# Editing a minibinder against a Rhodobacterales NlpC/P60 protein

The target is an NlpC/P60 domain-containing protein from Rhodobacterales.

Target sequence: MTAAAGHWTARWIGRPWVPGTGDCWSLARAVWAAEFGRVVPPVPVDPSSWRAGARAIAAALPDWLPADPPAEGDGVLMAQGRHPCHIGLWVAPAPGQPGRVLHSIERAGAICTPVDRLGLLGYRVVNCLRHRDWVVP

Starting binder sequence: SKMKKLLKELIKAGGDEEKSIAILKELKKEAKKKLKGDEDIDDEDIEALEKAFRSMAVNNPDTIPQDDDFYKIFHLMRELDKKRKKRR

The predicted pose of the binder on its target:
């Protein structure tokens, strides 16, 4: 039995990447709604231009606060080079294990990647983020 | 194709971690061979790698994503796709 059985990530892992309905942002939005009861508006992502995607992420950032340490379901902002271009969700570590990121990647679909393996996919973590509307006293 | 045969073996292995890791290494070898060779790369090979990648993640979610070869196969899949598009 895998340790992920019964975990909230289990039903998302393996879902195909589909532009507009199953890409990185669409997966994160679906998970936030289904698992955390949080509604996040779509961000227009142009699959033909990573620069347009990076600009859309940058325009959305003012509503998001740094999350350090990150908590279950916080956003994980990632970059392939100079600008943020990819997002996933934080999966809190089991004791003695690194945290993981649930994210959807073209060709691979939804996978749960240990933070220390993100570099093998060409990603580095820029910041972990929590929407200001989720910070409730 | 050999990729498709390996995919079938991987599906049969299911959650068997040792067999899945062994098949992962064979998929990596075959993908490297096709990337370096002069053979045409068809949609079937890339589709098999894509399905294998997802099958491994679903069936062995605690072990396979910790194996560096899992991510090397992802890169090889992308490189094969680039090579196919250049040769059409």
């Amino acid at each position: 039995m895998t340790a992920a059985a019964g975990h909230w990530t289990a039903r998302w892992i393996g879902r195909p990447w589909v532009p507009g309905t199953g890409d990185c942002w669409s997966l994160a939005r679906a998970v936030w709604a289904a698992e955390f009861g949080r509604v996040v508006p779509p961000v227009p992502v142009d699959p033909s231009s990573w620069r347009a995607g990076a600009r859309a992420i940058a325009a959305a950032l003012p509503d998001w606060l740094p999350a350090d340490p990150p908590a279950e379901g916080d956003g994980v902002l990632m970059a392939q080079g100079r600008h943020p271009c990819h997002i996933g969700l934080w999966v809190a570590p089991a004791p003695g294990q690194p945290g993981r990121v649930l994210h959807s990647i073209e060709r691979a679909g939804a996978i749960c990647t240990p933070v220390d393996r993100l570099g093998l996919l060409g990603y580095r973590v820029v910041n972990c983020l929590r929407h200001r509307d989720w910070v409730v006293p | 194709s050999k990729m498709k045969k390996l995919l079938k073996e991987l599906i049969k292995a299911g959650g068997d971690e040792e067999k899945s890791i062994a098949i992962l290494k064979e998929l990596k070898k075959e993908a490297k061979k096709k990337l370096k060779g002069d053979e045409d790369i068809d949609d079937e090979d890339i589709e098999a790698l894509e399905k294998a990648f997802r099958s491994m993640a679903v069936n062995n979610p605690d072990t396979i994503p910790q194996d560096d070869d899992f991510y090397k196969i992802f890169h090889l899949m992308r490189e094969l796709d680039k090579k196919r598009k250049k040769r059409r």

Every structure and effect described here is computed by a prediction model, not measured.

## Helices 3 and 4 of the binder

Is the H75R mutant going to bind the target worse than the starting design?

Prediction: No, about equally. In helix 4, the binder's His75 hydrogen-bonds to the backbone of the target's Leu120 and rests against Leu121. Arginine only grazes Leu120, which suggests that the histidine's contacts add little. The starting sequence remains the working design.

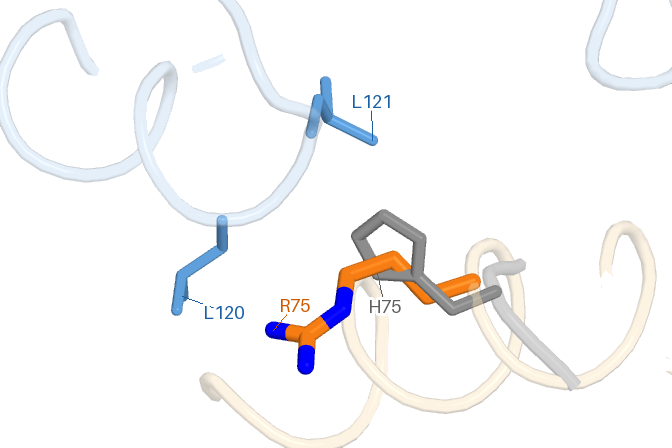
H75R is shown beside the target's Leu120 and Leu121, with the old side chain in gray, the new one in orange and target residues in blue. Each close-up shows one of several predicted models, with close polar atoms joined by dashes; some don't hold up in repeat predictions, and the text doesn't count them.

Does the R54L mutant bind more tightly than the working design?

Prediction: No, far less tightly. Arg54, in binder helix 3, lies against the target's Ala108. With leucine, the model cannot place the binder with confidence, so there are no new contacts to compare. Arginine's reach or polar tip may matter here, and it stays.

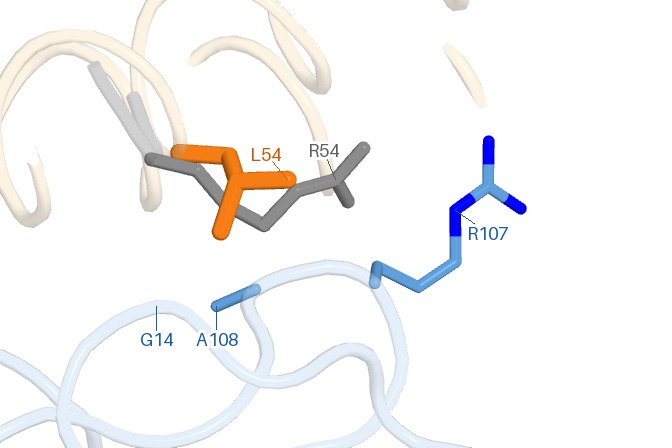
R54L is shown with the target's Gly14, Arg107 and Ala108.

If we introduce R78N, should we expect the binder to improve?

Prediction: Yes, an improvement is expected. Arg78, in binder helix 4, makes no consistent contact with the target, whereas asparagine hydrogen-bonds to the target's Arg107. A neutral amide is probably a better neighbor for that arginine than another positive charge. Although the binder's Asp62 stops packing against the target's Ala3, R78N joins the working design.

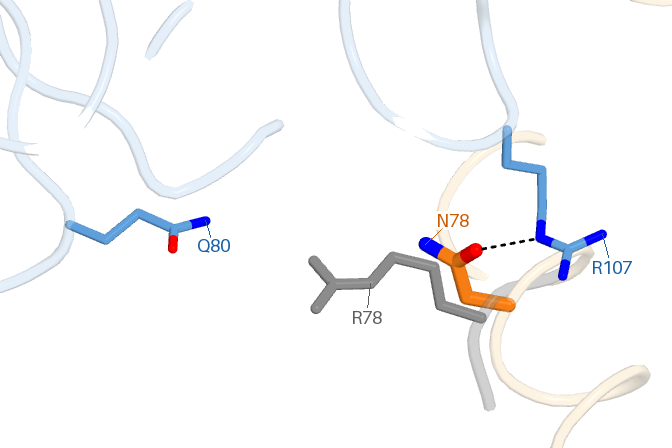
R78N is shown with the target's Gln80 and Arg107.

What would you expect F53Y to do to the strength of binding, if anything?

Prediction: Probably weaken it greatly. Phe53, in binder helix 3, sits against the target's Ala108. Tyrosine adds only a hydroxyl, yet the model finds no reliable binding arrangement. This nonpolar spot may have neither room nor a partner for the extra group. The edit is dropped.

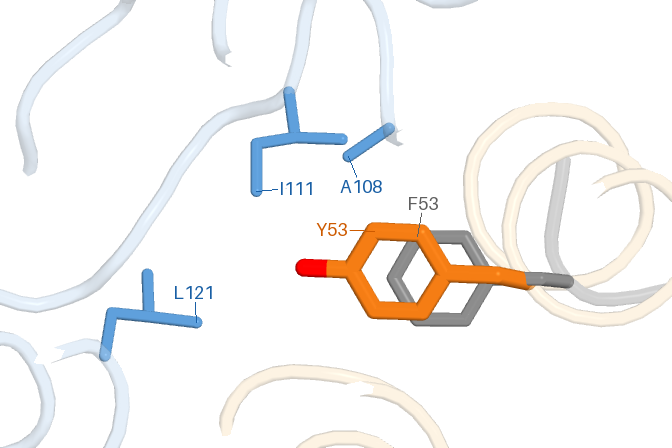
F53Y is shown with the target's Ala108, Ile111 and Leu121.

## The binder's connecting loop and its flanking helices

Will the P65M mutant bind the target worse?

Prediction: Yes, worse. Pro65, in the loop between binder helices 3 and 4, just brushes the target's Cys112, Pro114 and Arg117. Methionine reaches Ile111, but the binder's Asn78 loses its hydrogen bond to Arg107. Proline restricts the backbone, so it may help by holding the loop in shape. It is retained.

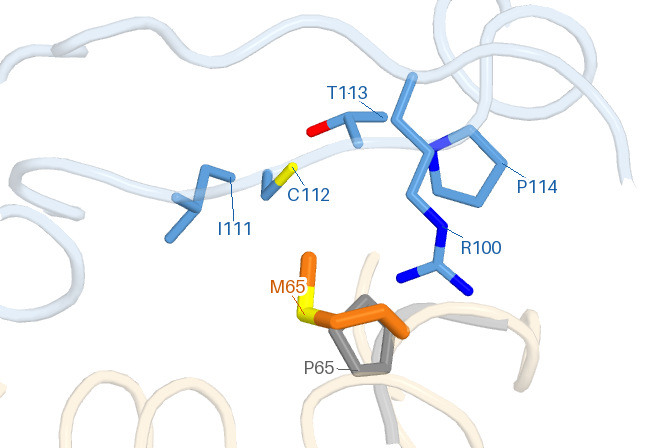
P65M is shown with the target's Arg100, Ile111, Cys112, Thr113 and Pro114.

Does F53L give tighter binding than the working design has?

Prediction: No, much looser binding. The binder's Phe53 reaches the target's Ala108, while the smaller leucine keeps no lasting contact with the target. Together with the tyrosine result, this suggests a site that is particular about both size and polarity. Phe53 stays.

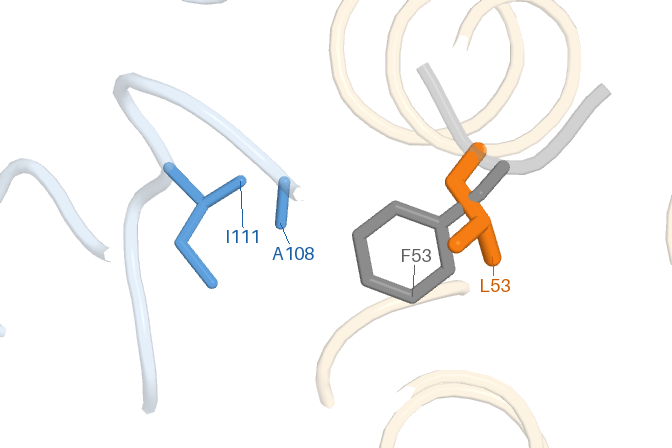
F53L is shown with the target's Ala108 and Ile111.

Should we expect the binder to improve with F74R?

Prediction: No, expect a steep decline. From helix 4, the binder's Phe74 nestles among the target's Ile105, Ala108 and Leu121. With arginine, no trustworthy complex emerges. A charge is likely to be costly on this hydrophobic patch, especially close to the target's Arg107. The edit is set aside.

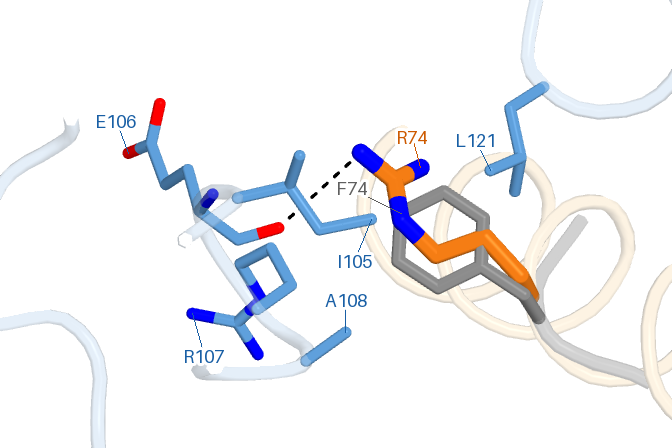
F74R is shown with the target's Ile105, Glu106, Arg107, Ala108 and Leu121.

How, if at all, would N78Y change the strength of binding?

Prediction: It would probably weaken it sharply. The binder's Asn78 hydrogen-bonds to the target's Arg107. Tyrosine instead leans on that arginine and bonds to the backbone of Glu106, while the binder's Phe53 picks up a contact with Ile111. These contacts look reasonable and do not explain the drop, though a compact polar group may simply suit this position best. Asn78 is kept.

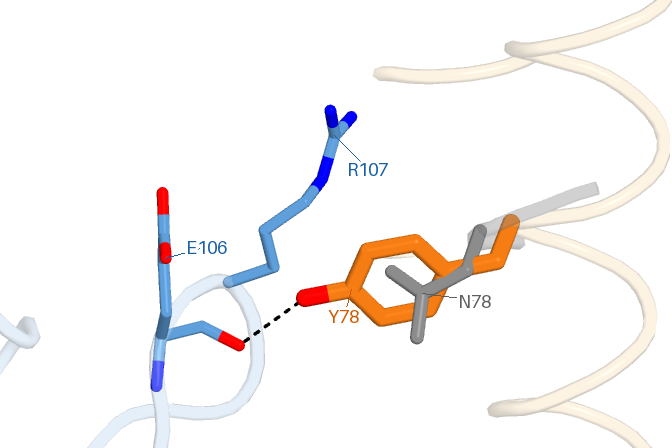
N78Y is shown with the target's Glu106 and Arg107.

Is the D62Y mutant going to bind the target worse?

Prediction: No, better. Asp62, in the binder's loop, hydrogen-bonds to the side chain of the target's Thr2 and the backbone of Thr2 and Ala3, and forms a salt bridge with Arg100. Tyrosine trades these for packing against Ala4, Ile13 and Cys112, with hydrogen bonds to Thr9 and the backbone of Ala10. A ring that covers nonpolar surface while still making hydrogen bonds is plausibly worth more than polar links to the chain's tip and Arg100.

Other binder residues adjust. Pro61 takes over from Val58 against the target's Ile13, Phe74 now meets Arg107, and Asp81 stops packing against that arginine. Lys85 also no longer holds its positive charge near Arg107. The working design now carries R78N/D62Y.

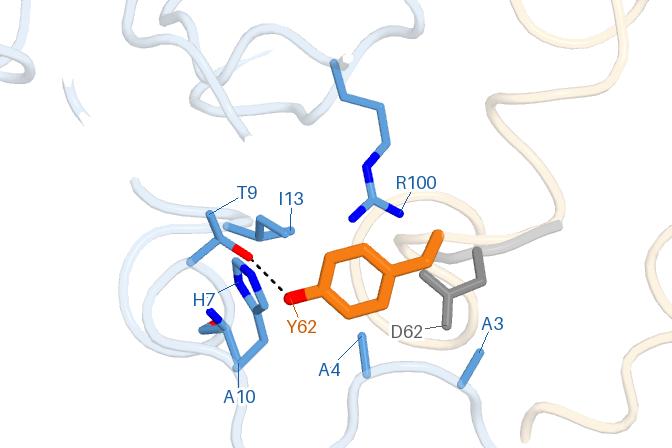
D62Y is shown with the target's Ala3, Ala4, His7, Thr9, Ala10, Ile13 and Arg100.

## Binder positions facing the target's Ile105 to Ile111

Does the F74I mutant bind more tightly than the working design?

Prediction: No, far less tightly. The binder's Phe74 spans the target's Ile105, Arg107, Ala108 and Leu121, but isoleucine reaches only Leu121. The binder's Tyr62 also loses Ile13. New contacts from binder residues Val58, Phe70 and Asp81, to Ile13, Ile111 and Arg107 respectively, do not compensate. Being hydrophobic is apparently not enough here, and Phe74 stays.

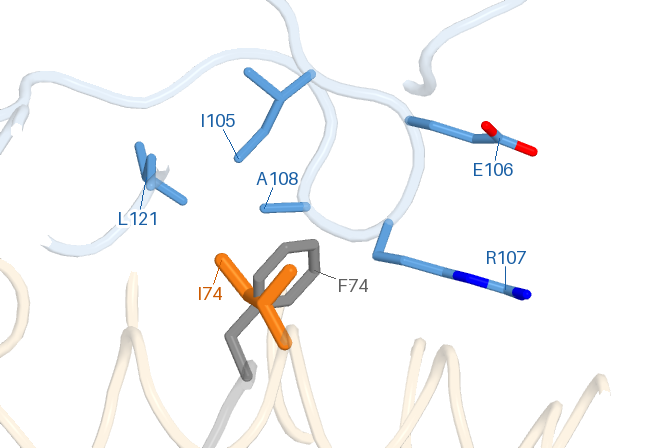
F74I is shown with the target's Ile105, Glu106, Arg107, Ala108 and Leu121.

If we introduce A57T, should we expect an improvement?

Prediction: No, expect a large decline. Ala57, in binder helix 3, sits at the edge of contact with the target's Ile13 and Ile111. Threonine presses against Ile111, while the binder's Tyr62 comes away from Ile13. The larger, branched side chain may crowd a close fit, and it also suits a helix less well than alanine. The edit is not kept.

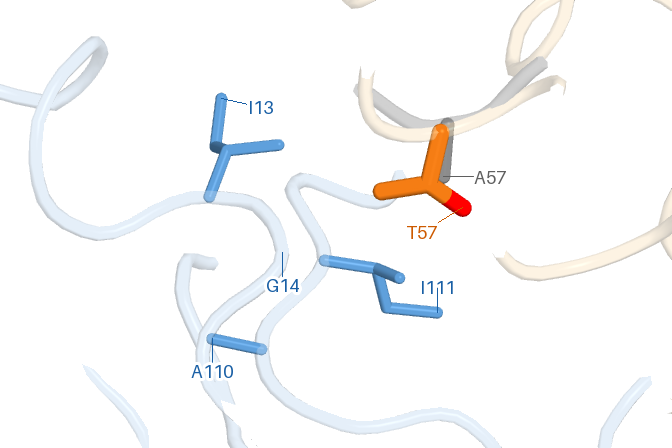
A57T is shown with the target's Ile13, Gly14, Ala110 and Ile111.

What effect, if any, would you expect E50S to have on binding?

Prediction: Probably a severe weakening. Glu50, in binder helix 3, forms a salt bridge with the target's Arg107, whereas serine hydrogen-bonds to that residue's backbone. The binder's Phe74 and Asn78 both lose their contacts with Arg107, and its Arg84 brings a positive charge close by. The binder's Arg54 gains a contact with Gly14, but Tyr62 loses Ile13. The glutamate seems to hold the target's arginine where other residues can engage it, and it is retained.

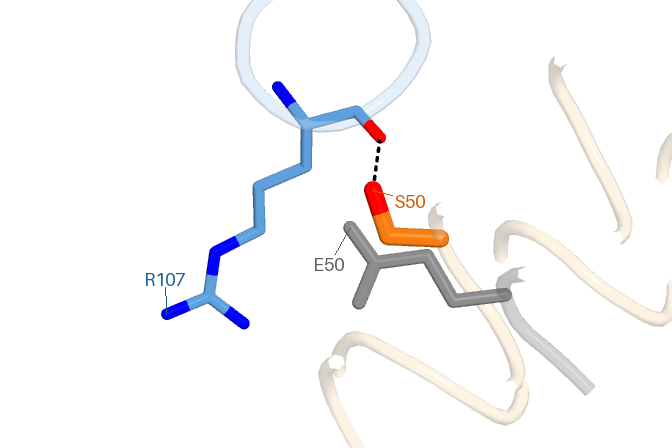
E50S is shown with the target's Arg107.

With Tyr62 now in place, is the F53L mutant going to bind worse?

Prediction: Yes, far worse. This time leucine does keep the phenylalanine's contact with the target's Ala108, and the binder's Phe70 gains one with Ile111. However, the binder's Pro61 and Tyr62 both leave Ile13, and the backbone of its Gln66 no longer bonds to Arg117. The ring at position 53 may help seat the binder as a whole, including its loop. Phe53 again stays.

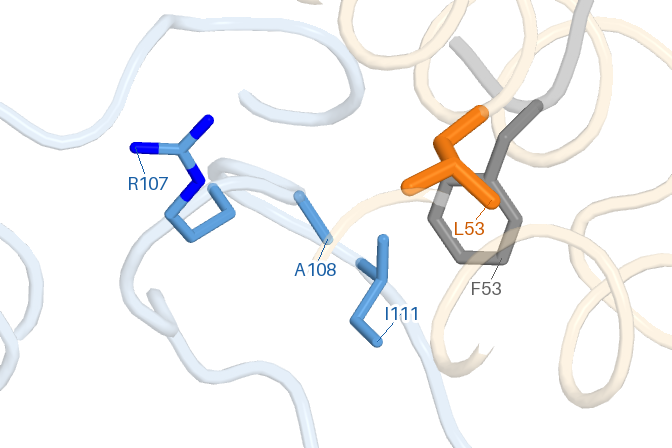
F53L is shown with the target's Arg107, Ala108 and Ile111.

## Helix 4 and the region around the end of helix 3

Does the F74M mutant hold the target more tightly than the working design does?

Prediction: No, much less tightly. Like the binder's Phe74, methionine touches the target's Ile105, Ala108 and Leu121, but it misses Arg107, and the binder's Tyr62 loses Ala4. Since arginine and isoleucine also fare poorly, the position appears to favor a broad, rigid ring that can cover the hydrophobic patch and lie against Arg107. The edit is dropped.

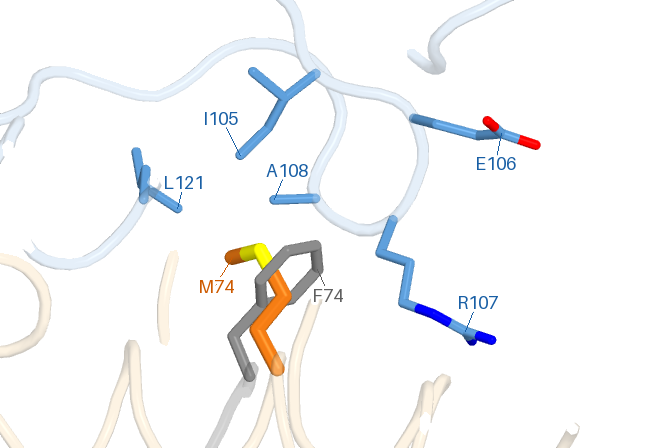
F74M is shown with the target's Ile105, Glu106, Arg107, Ala108 and Leu121.

Should we expect Y71R to improve the binder?

Prediction: No, expect a major decline. Tyr71, in binder helix 4, fits against the target's Thr113 and the helical residues Arg117, Leu120 and Leu121. The mutant cannot be positioned on the target with any certainty. Arginine probably sacrifices the ring's packing against the leucines while putting a positive charge next to Arg117. Tyr71 remains.

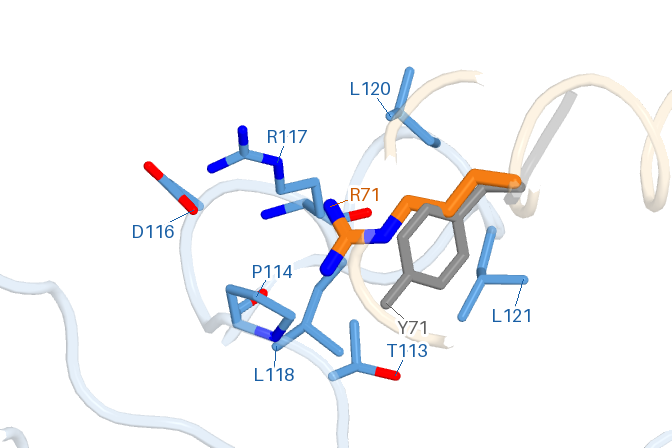
Y71R is overlaid on the working design's pose, with the target's Thr113, Pro114, Asp116, Arg117, Leu118, Leu120 and Leu121.

What would you expect P61N to do to the strength of binding?

Prediction: Probably weaken it greatly. Pro61, in the binder's loop, rests on the target's Ile13, while asparagine only skims Arg100. The neighboring Tyr62 loses Ile13 and gains a contact with the target's His7, and the backbone bond from the binder's Gln66 to Arg117 disappears. Proline likely supplies both a nonpolar surface and the stiffness that orients the loop. It is kept.

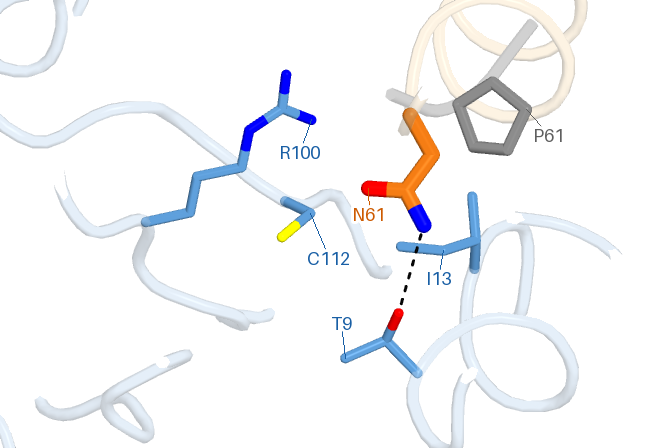
P61N is shown with the target's Thr9, Ile13, Arg100 and Cys112.

Is the A57V mutant going to bind the target worse?

Prediction: Yes, much worse. Where the binder's Ala57 lightly touches the target's Ile13 and Ile111, valine packs against Ile111. The binder's Gln66 and Asp81 also gain packing against Arg100 and Arg107, respectively, so the contacts alone do not account for the loss. Valine and threonine both branch next to the backbone, which points to shape or helix preference more than polarity. Ala57 stays.

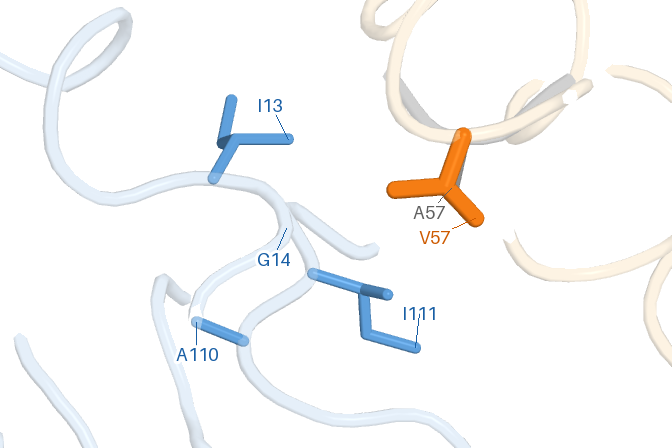
A57V is shown with the target's Ile13, Gly14, Ala110 and Ile111.

## The resulting complex

The best design overall carries D62Y/R78N. It is predicted to bind far better than the starting design, and its interface is modelled with confidence.

Final binder sequence: SKMKKLLKELIKAGGDEEKSIAILKELKKEAKKKLKGDEDIDDEDIEALEKAFRSMAVNNPYTIPQDDDFYKIFHLMNELDKKRKKRR

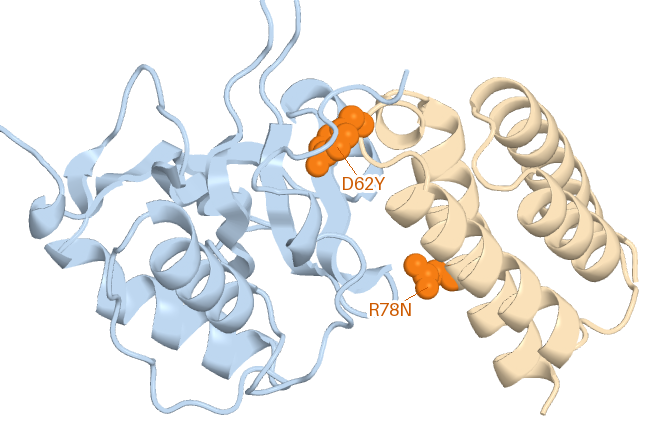
The whole final complex is shown with the target in pale blue, the binder in pale orange and the side chains that differ from the start as orange spheres.

## What this target wants from a binder

The predictions favor aromatic rings on the target's nonpolar surfaces. On the binder, that means Phe53 against Ala108, Phe74 across Ile105, Arg107, Ala108 and Leu121, and Tyr71 against Thr113, Arg117, Leu120 and Leu121. Tyr62 extends the interface to Ala4, Ile13 and Cys112 while hydrogen-bonding to Thr9 and the backbone of Ala10.

Around the target's Arg107, they favor the binder's acidic Glu50 and the small, neutral Asn78. Arg54, which bonds to the backbone of Arg107 in the final model, is preferred to leucine. The binder's Asp81 and Met77 also engage Arg107, and its Asp68 forms a salt bridge with Arg117, though these positions are untested. Binder position 75 accepts either histidine or arginine.

The predictions also favor keeping the binder's Ala57 small and its loop prolines at 61 and 65 in place. They argue against arginine at 71, 74 or 78, aliphatic substitutes at 53 or 74, tyrosine at 53 or 78, branched side chains at 57, and loss of the charge at 50. A new contact is not enough to improve predicted binding, and it often comes at the expense of others elsewhere in the interface.